Scientist: This site on the adaptor protein ClpS from Ktedonobacterales mixes charged and greasy side chains across a helix and neighboring strands. How does a binder cover the hydrocarbon without stranding the charges? Ours is an 80-residue minibinder.

Target: MSNCLPPSLSTQLETAQREALPQTHVEPLRPHAVILHRDEYHYDRLDYVAEALMTVVGVLSLERARGIAEAAFTIGQAVVIVCPMETAEHYQECLSTYGLTVTVEAK

Starting binder: SKKKKKIAKKAAKFLKEIALGISEEEADDFADIFEDVYEENPEYDFDDDDDDDDDAFIALFIKAVTKFSGYLKAKKKKKQ

Predicted complex (target, then binder):
């Protein structure tokens, strides 16, 4: 019985969090795929593409970025990362400044 | 071997994550291709518990994707 906090305090915190979460109502912040598309201009510039991916999407290692770039060139498209929409749009904008063809799709 | 199969399964899962529209059948076929690539390249021996950014794993993955691309093209032409 002493393990229970006063209900009003715990309820206020839980309610505030729930209202904030629904108002950010992209819960679970609908994941979006950042998709790199093949373009013939960059077919021999795999290292450039990989460095751009790693620089913009800082959680990517260079080797993972190389794998993604190769898959995009070879298969036609590849997912760079799955992340919340606002972050994905930021990545798409940044990658576009490198001349890469990038789209964002809701998962 | 057990290690080979586990790593190939990891590679197929990674492919499904980054290549939209890959069916379970195609992922299984990729796993087979990866197993062949793994056996052909013994210099890339690595632990199967490494995370996805192991450079040896990615190097083998790239080789397998190249072979897989040819497989997909042949499969599409067959269906047409």
């Amino acid at each position: 019985m002493s393990n229970c906090l006063p209900p009003s305090l715990s309820t206020q915190l839980e309610t505030a969090q729930r209202e904030a979460l629904p108002q950010t109502h992209v819960e679970p912040l609908r994941p979006h795929a950042v998709i790199l598309h093949r373009d013939e201009y960059h077919y021999d510039r795999l290292d450039y593409v990989a460095e751009a991916l790693m620089t913009v999407v800082g959680v990517l290692s260079l080797e993972r970025a190389r794998g993604i770039a190769e898959a995009a060139f070879t298969i036609g498209q590849a997912v760079v990362i799955v992340c919340p929409m606002e972050t994905a749009e930021h990545y798409q904008e940044c990658l576009s400044t490198y001349g890469l063809t990038v789209t964002v799709e809701a998962k | 071997s057990k290690k080979k199969k586990k790593i190939a399964k990891k590679a197929a899962k990674f492919l499904k994550e980054i290549a939209l529209g890959i069916s379970e059948e195609e992922a299984d076929d990729f796993a087979d291709i990866f197993e062949d690539v793994y056996e052909e390249n013994p210099e890339y021996d690595f632990d199967d518990d490494d995370d996805d950014d192991d450079d040896a794993f990615i190097a083998l993955f790239i080789k397998a994707v190249t072979k897989f691309s040819g497989y997909l093209k042949a499969k599409k032409k067959k269906k047409q």

Colleague: Every structure and outcome here is a computational prediction, with no assay behind it. Initially, binder Phe14 and Asp52 meet target Arg64, Ile18 and Leu20 engage the strand residue Val79, and helix 3 lies along the target helix. Each mutant is compared with the parent, the best binder so far.

Scientist: What does V65L do?

Colleague: It gives a better predicted binder and becomes the parent. In helix 3, Val65 rests against target Thr74 and Ile75, whereas Leu65 reaches Glu70 and Ala71. The longer side chain plausibly fits better over the small alanine. Binder Leu20 also gains target Gln77, while binder Asp53 loses target Ser61.

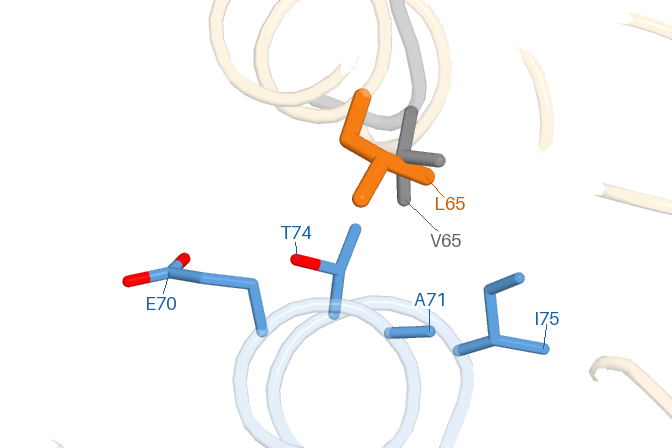
V65L with target Glu70, Ala71, Thr74 and Ile75; close-ups show the old side chain in gray, the new one in orange and target residues in blue. In every panel, a dashed line is a polar contact in that particular model; the text goes by what most predictions agree on, which may be fewer bonds.

Scientist: And D45E+D55P?

Colleague: The modelled interface improves, and both are kept. Loop position 45 makes no lasting contact either way. Asp55, in helix 3, puts a negative charge near target Glu63, while Pro55 lies against it uncharged. Binder Asp53 also hydrogen-bonds to target Ser61. Relief of repulsion is a reasonable inference, though neither replacement appears alone.

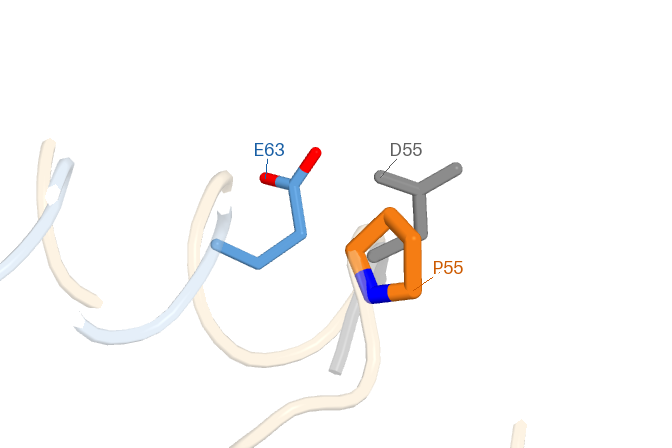
D55P beside target Glu63.

Scientist: What about F14E+L20T+I62L?

Colleague: This mutant is predicted to bind far more weakly, so the parent stays. In the parent, Phe14 of helix 1 covers target Arg64, loop residue Leu20 covers Ile35 and Val79, and Ile62 of helix 3 meets Glu70. The mutant has no reliable placement to read contacts from. Lost hydrophobic surface may matter, but no single replacement can be blamed.

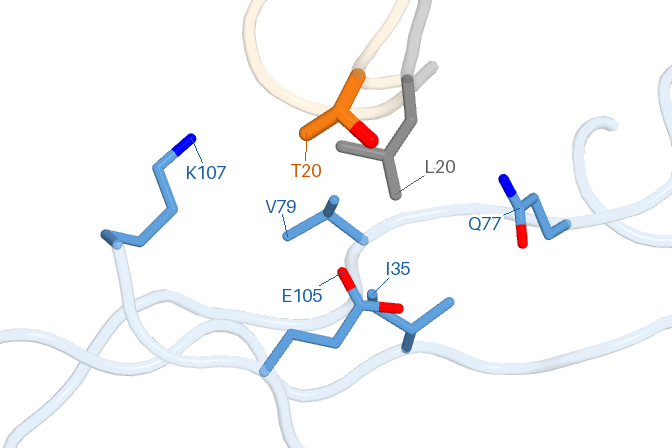
L20T, laid onto the parent's pose, with target Ile35, Gln77, Val79, Glu105 and Lys107.

Scientist: How does A19I fare?

Colleague: It is predicted to be advantageous and carries forward. Ala19, in the loop after helix 1, only grazes target Ile75. Isoleucine nestles against both Ile75 and Ala78, probably burying hydrocarbon that a methyl group cannot reach. Nearby, binder Ile18 loses its contact with target Ala71.

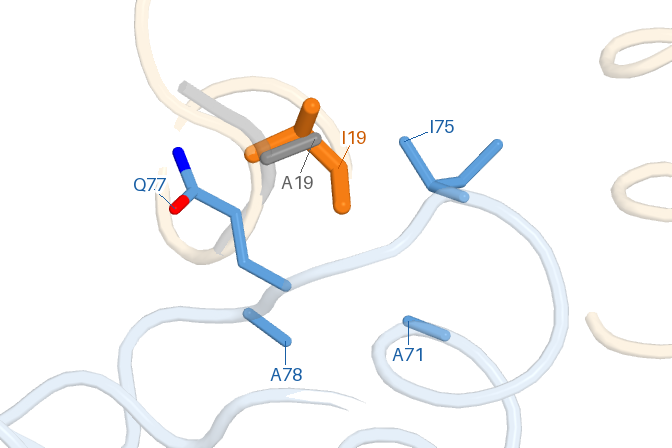
A19I among target Ala71, Ile75, Gln77 and Ala78.

Scientist: And D54S?

Colleague: It is predicted to be tolerated, with no gain, so the parent stands. Loop residue Asp54 brushes target Glu63, and serine holds no contact. Binder Asp52 loses its salt bridge to target Arg64 and Leu20 loses target Ile35, apparently at little net cost.

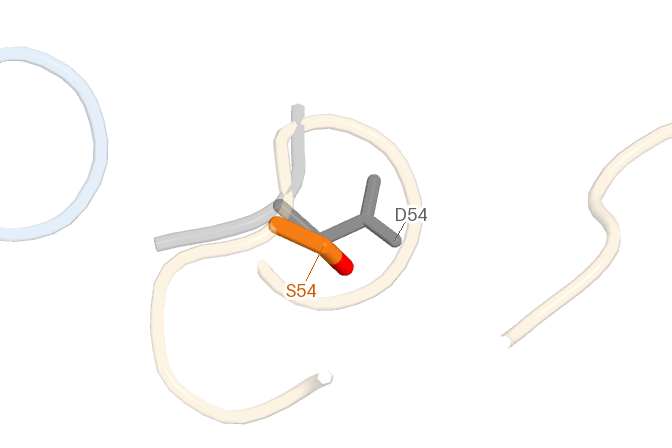
D54S, with no target residue close enough to draw.

Scientist: What happens with I58M?

Colleague: It is a poorer predicted binder and is set aside. Ile58, in helix 3, sits against target Glu63 and Gly67; methionine keeps only Glu63, although binder Leu65 gains target Thr74. A stiff, branched side chain may suit the flat surface beside a glycine better than a flexible one.

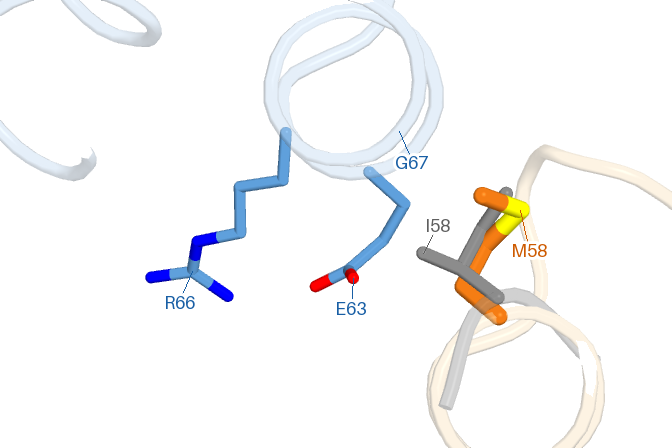
I58M facing target Glu63, Arg66 and Gly67.

Scientist: And L20F?

Colleague: The calculation disfavors it, so leucine stays. Phenylalanine covers the same target strand residues, Ile35 and Val79, while binder Asp52 loses some contact with target Arg64. The ring finds no new partner, but the contacts do not clearly explain the decline.

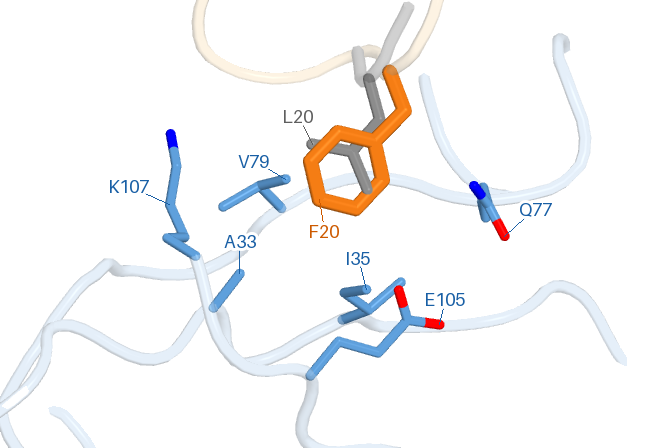
L20F near target Ile35, Gln77, Val79 and Glu105.

Scientist: What does D52Y do?

Colleague: The modelled interface deteriorates, and the parent is unchanged. Loop residue Asp52 lies against target Arg64, forming a salt bridge and a backbone hydrogen bond. Tyrosine only skims that arginine, though binder Asp53 regains close contact with target Ser61. The bulky ring may fit poorly here; this mutant cannot separate size from charge.

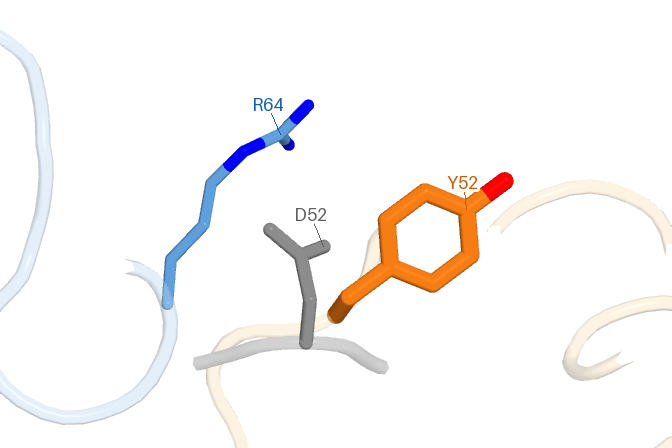
D52Y beside target Arg64.

Scientist: How about F46V+T66Y+K78A?

Colleague: The calculation favors it, making it the new parent. Binder positions 46, in a loop, and 78, in helix 3, stay clear of the target before and after. Tyr66, also in helix 3, grazes target Thr74 just as threonine does. The contacts neither explain the gain nor single out a replacement.

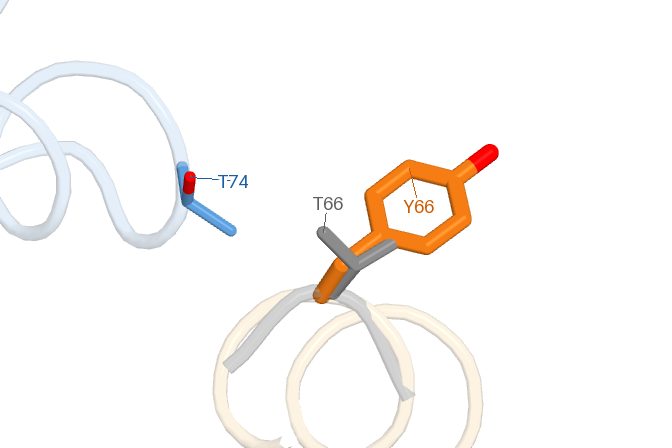
T66Y near target Thr74.

Scientist: And E17W?

Colleague: It is predicted to be severely damaging and is dropped. Glu17, in helix 1, forms a salt bridge with target Arg64. Tryptophan instead leans on target Val79 and Val80. That new greasy contact seemingly cannot repay the lost charge pair, and the bulk may also be awkward.

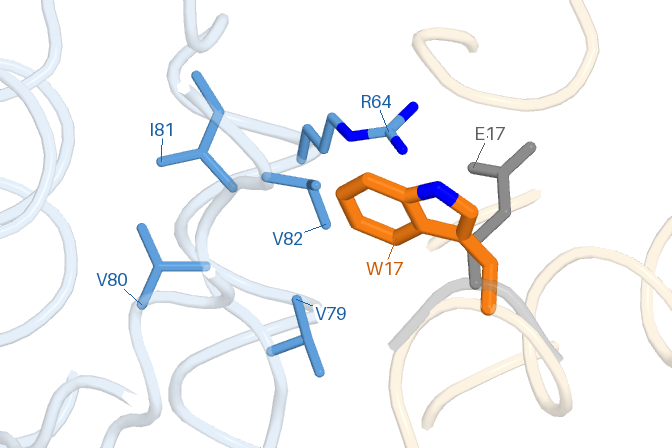
E17W with target Arg64, Val79, Val80, Ile81 and Val82.

Scientist: What about Y66K?

Colleague: Predicted binding is essentially unchanged, so tyrosine remains. Lysine brushes target Glu70 as well as Thr74 without forming a salt bridge, and binder Leu65 gains target Thr74. This peripheral position does not appear to need a ring.

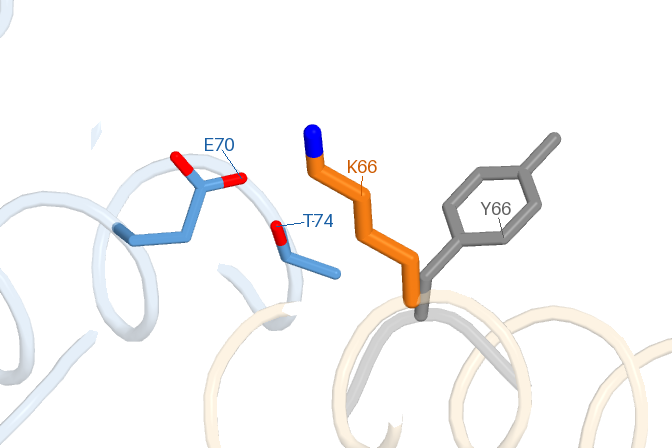
Y66K near target Glu70 and Thr74.

Scientist: And E43Q+D54S+I58M?

Colleague: It is predicted to bind more weakly, and none is kept. Loop positions 43 and 54 have no persistent target contact in either form. Met58 meets target Glu63, as isoleucine does. Its showing alone makes methionine the likely culprit, though these contacts reveal no cause.

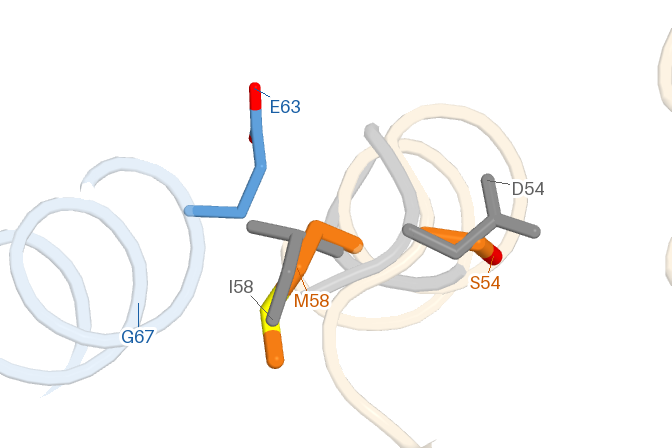
I58M and D54S with target Glu63 and Gly67.

Scientist: How does I58M+Y66K+S69A compare?

Colleague: The calculation disfavors it, leaving the parent in place. Met58 touches target Gly67 as well as Glu63, and Leu65 gains target Thr74. Lys66 skims target Glu70 and Thr74, while Ala69, in helix 3, skims Thr74 and Ile75 as serine does. Methionine can reach the glycine, then, so losing that contact is an incomplete explanation.

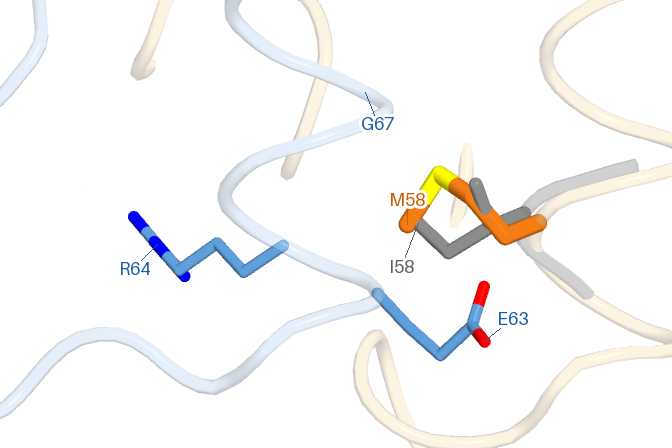
I58M with target Glu63, Arg64 and Gly67.

Scientist: What does A11N+I58M give?

Colleague: A poorer predicted binder, which is discarded. Position 11, in helix 1, stays off the target, but Met58 moves from target Glu63 to Arg66. Binder Asp52 loses its bridge to target Arg64 and approaches the like-charged Glu63. Binder Asp53 trades its hydrogen bond with target Ser61 for a bridge to Arg66. Binder Phe14 gains target Gly67, and Ile19 loses target Ala78. This suggests a shifted, less suitable fit, which either replacement could influence.

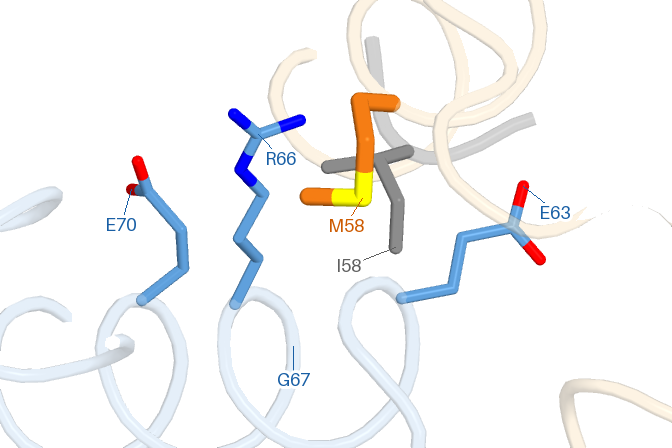
I58M, with the old binder laid onto the new pose, near target Glu63, Arg66, Gly67 and Glu70.

Scientist: And D52H?

Colleague: It is predicted to be tolerated, without displacing the parent. Histidine gives up aspartate's salt bridge and only lightly contacts target Ser61, Glu63 and Arg64. That bridge therefore seems dispensable, so tyrosine's penalty may owe more to size or shape than to charge.

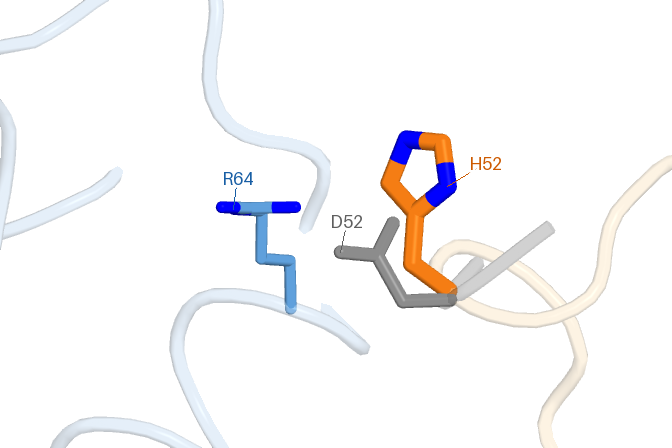
D52H beside target Arg64.

Scientist: What about K4A+I58M+Y66K?

Colleague: The modelled interface deteriorates, so these are left behind. Position 4, in helix 1, is away from the target. Met58 adds target Gly67 to Glu63, and Lys66 grazes target Glu70 and Thr74. Binder Leu65 also reaches Thr74, and Ser69 hydrogen-bonds to its backbone. The extra contacts do not account for the decline, but it fits the pattern for methionine at 58.

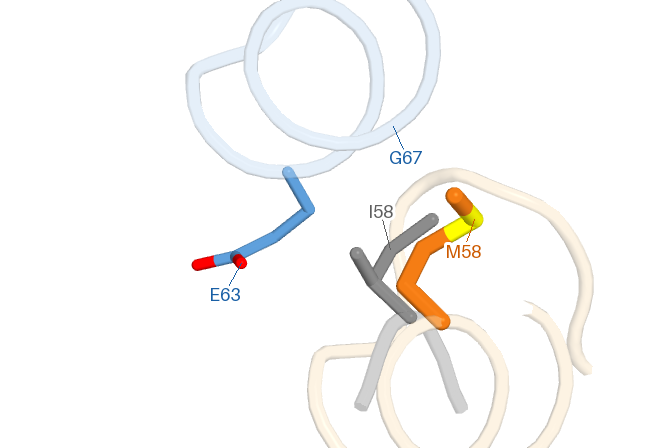
I58M against target Glu63 and Gly67.

Scientist: And L20Y+D52E?

Colleague: Predicted binding is about level, and the parent stays. Tyr20 covers target Ile35 and Val79 as leucine does, and Glu52 preserves the bridge to target Arg64 with less close contact. A ring at 20 is thus not always costly. Its hydroxyl might suit the polar surroundings, or Glu52 might compensate.

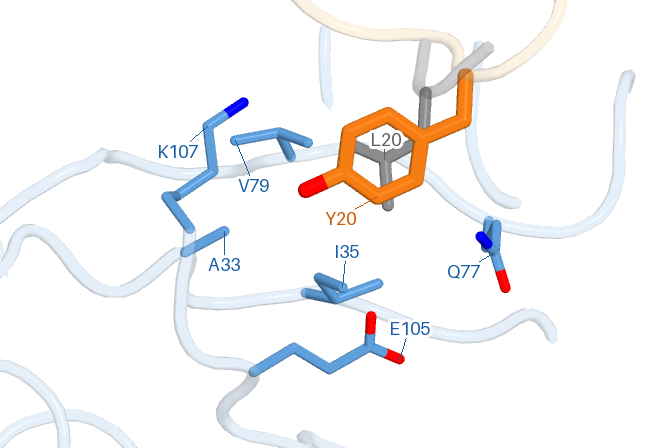
L20Y near target Ile35, Gln77, Val79 and Glu105.

Scientist: What happens with I18V?

Colleague: It is predicted to bind more weakly, so isoleucine remains. Both residues, in helix 1, make the backbone hydrogen bond with target Val79. Isoleucine also reaches target Ile68, whereas valine, a carbon shorter, contacts Ala78 instead. That reach into the target helix probably matters.

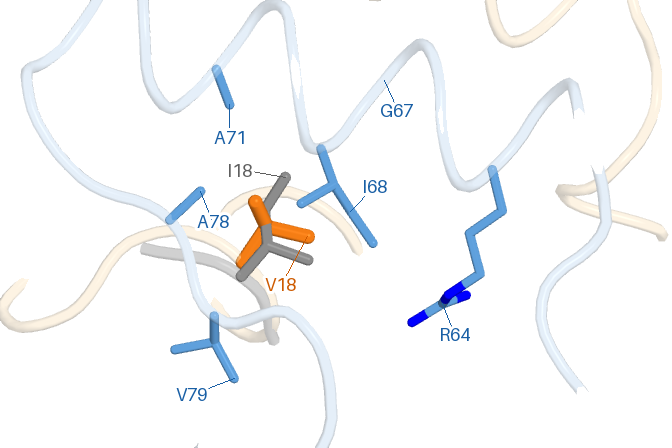
I18V among target Arg64, Gly67, Ile68, Ala71, Ala78 and Val79.

Scientist: And I62M?

Colleague: The calculation is indifferent, and the parent is retained. Methionine lies against target Glu70 just as isoleucine does, and binder Ile18 regains target Ala71. This spot on helix 3 seems less particular about shape than position 58.

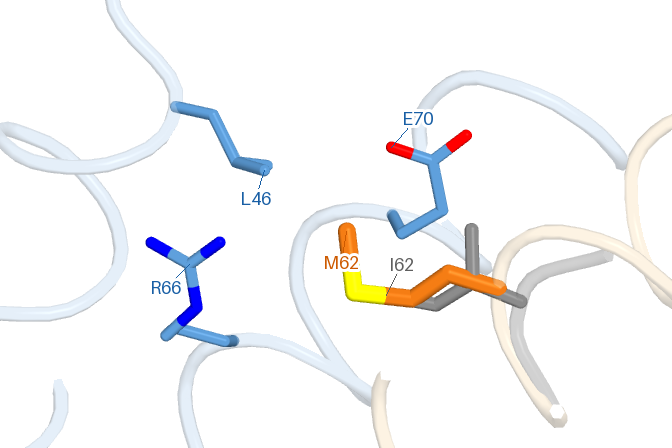
I62M with target Leu46, Arg66 and Glu70.

Scientist: Which design comes out best overall?

Colleague: The one carrying A19I+D45E+F46V+D55P+V65L+T66Y+K78A. It is a far better predicted binder than the start, with a confidently modelled interface.

Final binder: SKKKKKIAKKAAKFLKEIILGISEEEADDFADIFEDVYEENPEYEVDDDDDDDDPAFIALFIKALYKFSGYLKAKKKAKQ

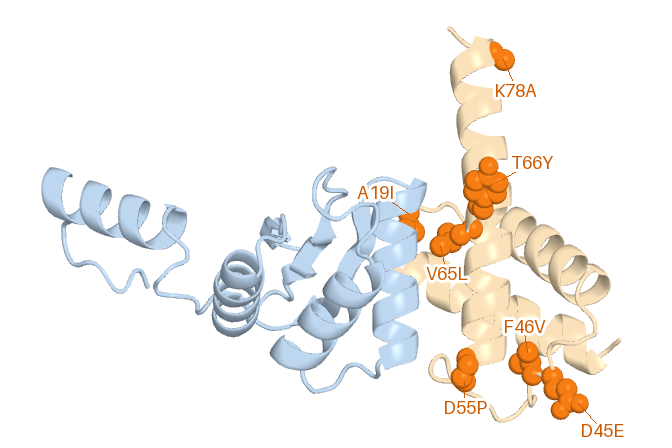
The final complex, with the target pale blue, the binder pale orange and side chains that differ from the start as orange spheres.

Scientist: So what does this target want from a binder?

Colleague: The predictions favor aliphatic side chains with enough reach: binder Ile18 against target Ile68, Ile19 against Ile75 and Ala78, and Leu65 against Ala71 and Ile75. Binder Leu20 covers target Ile35 and Val79, beside the backbone bond from Ile18 to Val79.

For the charged part, they favor acidic Glu17 paired with target Arg64, which binder Phe14 also covers. Against target Glu63 they favor branched Ile58 and, less certainly, uncharged Pro55. Binder Asp53 supplies a hydrogen bond to target Ser61. There is more latitude at binder position 52 for Asp, His or perhaps Glu, at 62 for Ile or Met, and at 66 for Tyr or Lys.

The predictions argue against tryptophan at 17, valine at 18, phenylalanine at 20, tyrosine at 52, methionine at 58 and the combination F14E+L20T+I62L. They favor filling the greasy patches closely while keeping Glu17 as a partner for the target's arginine.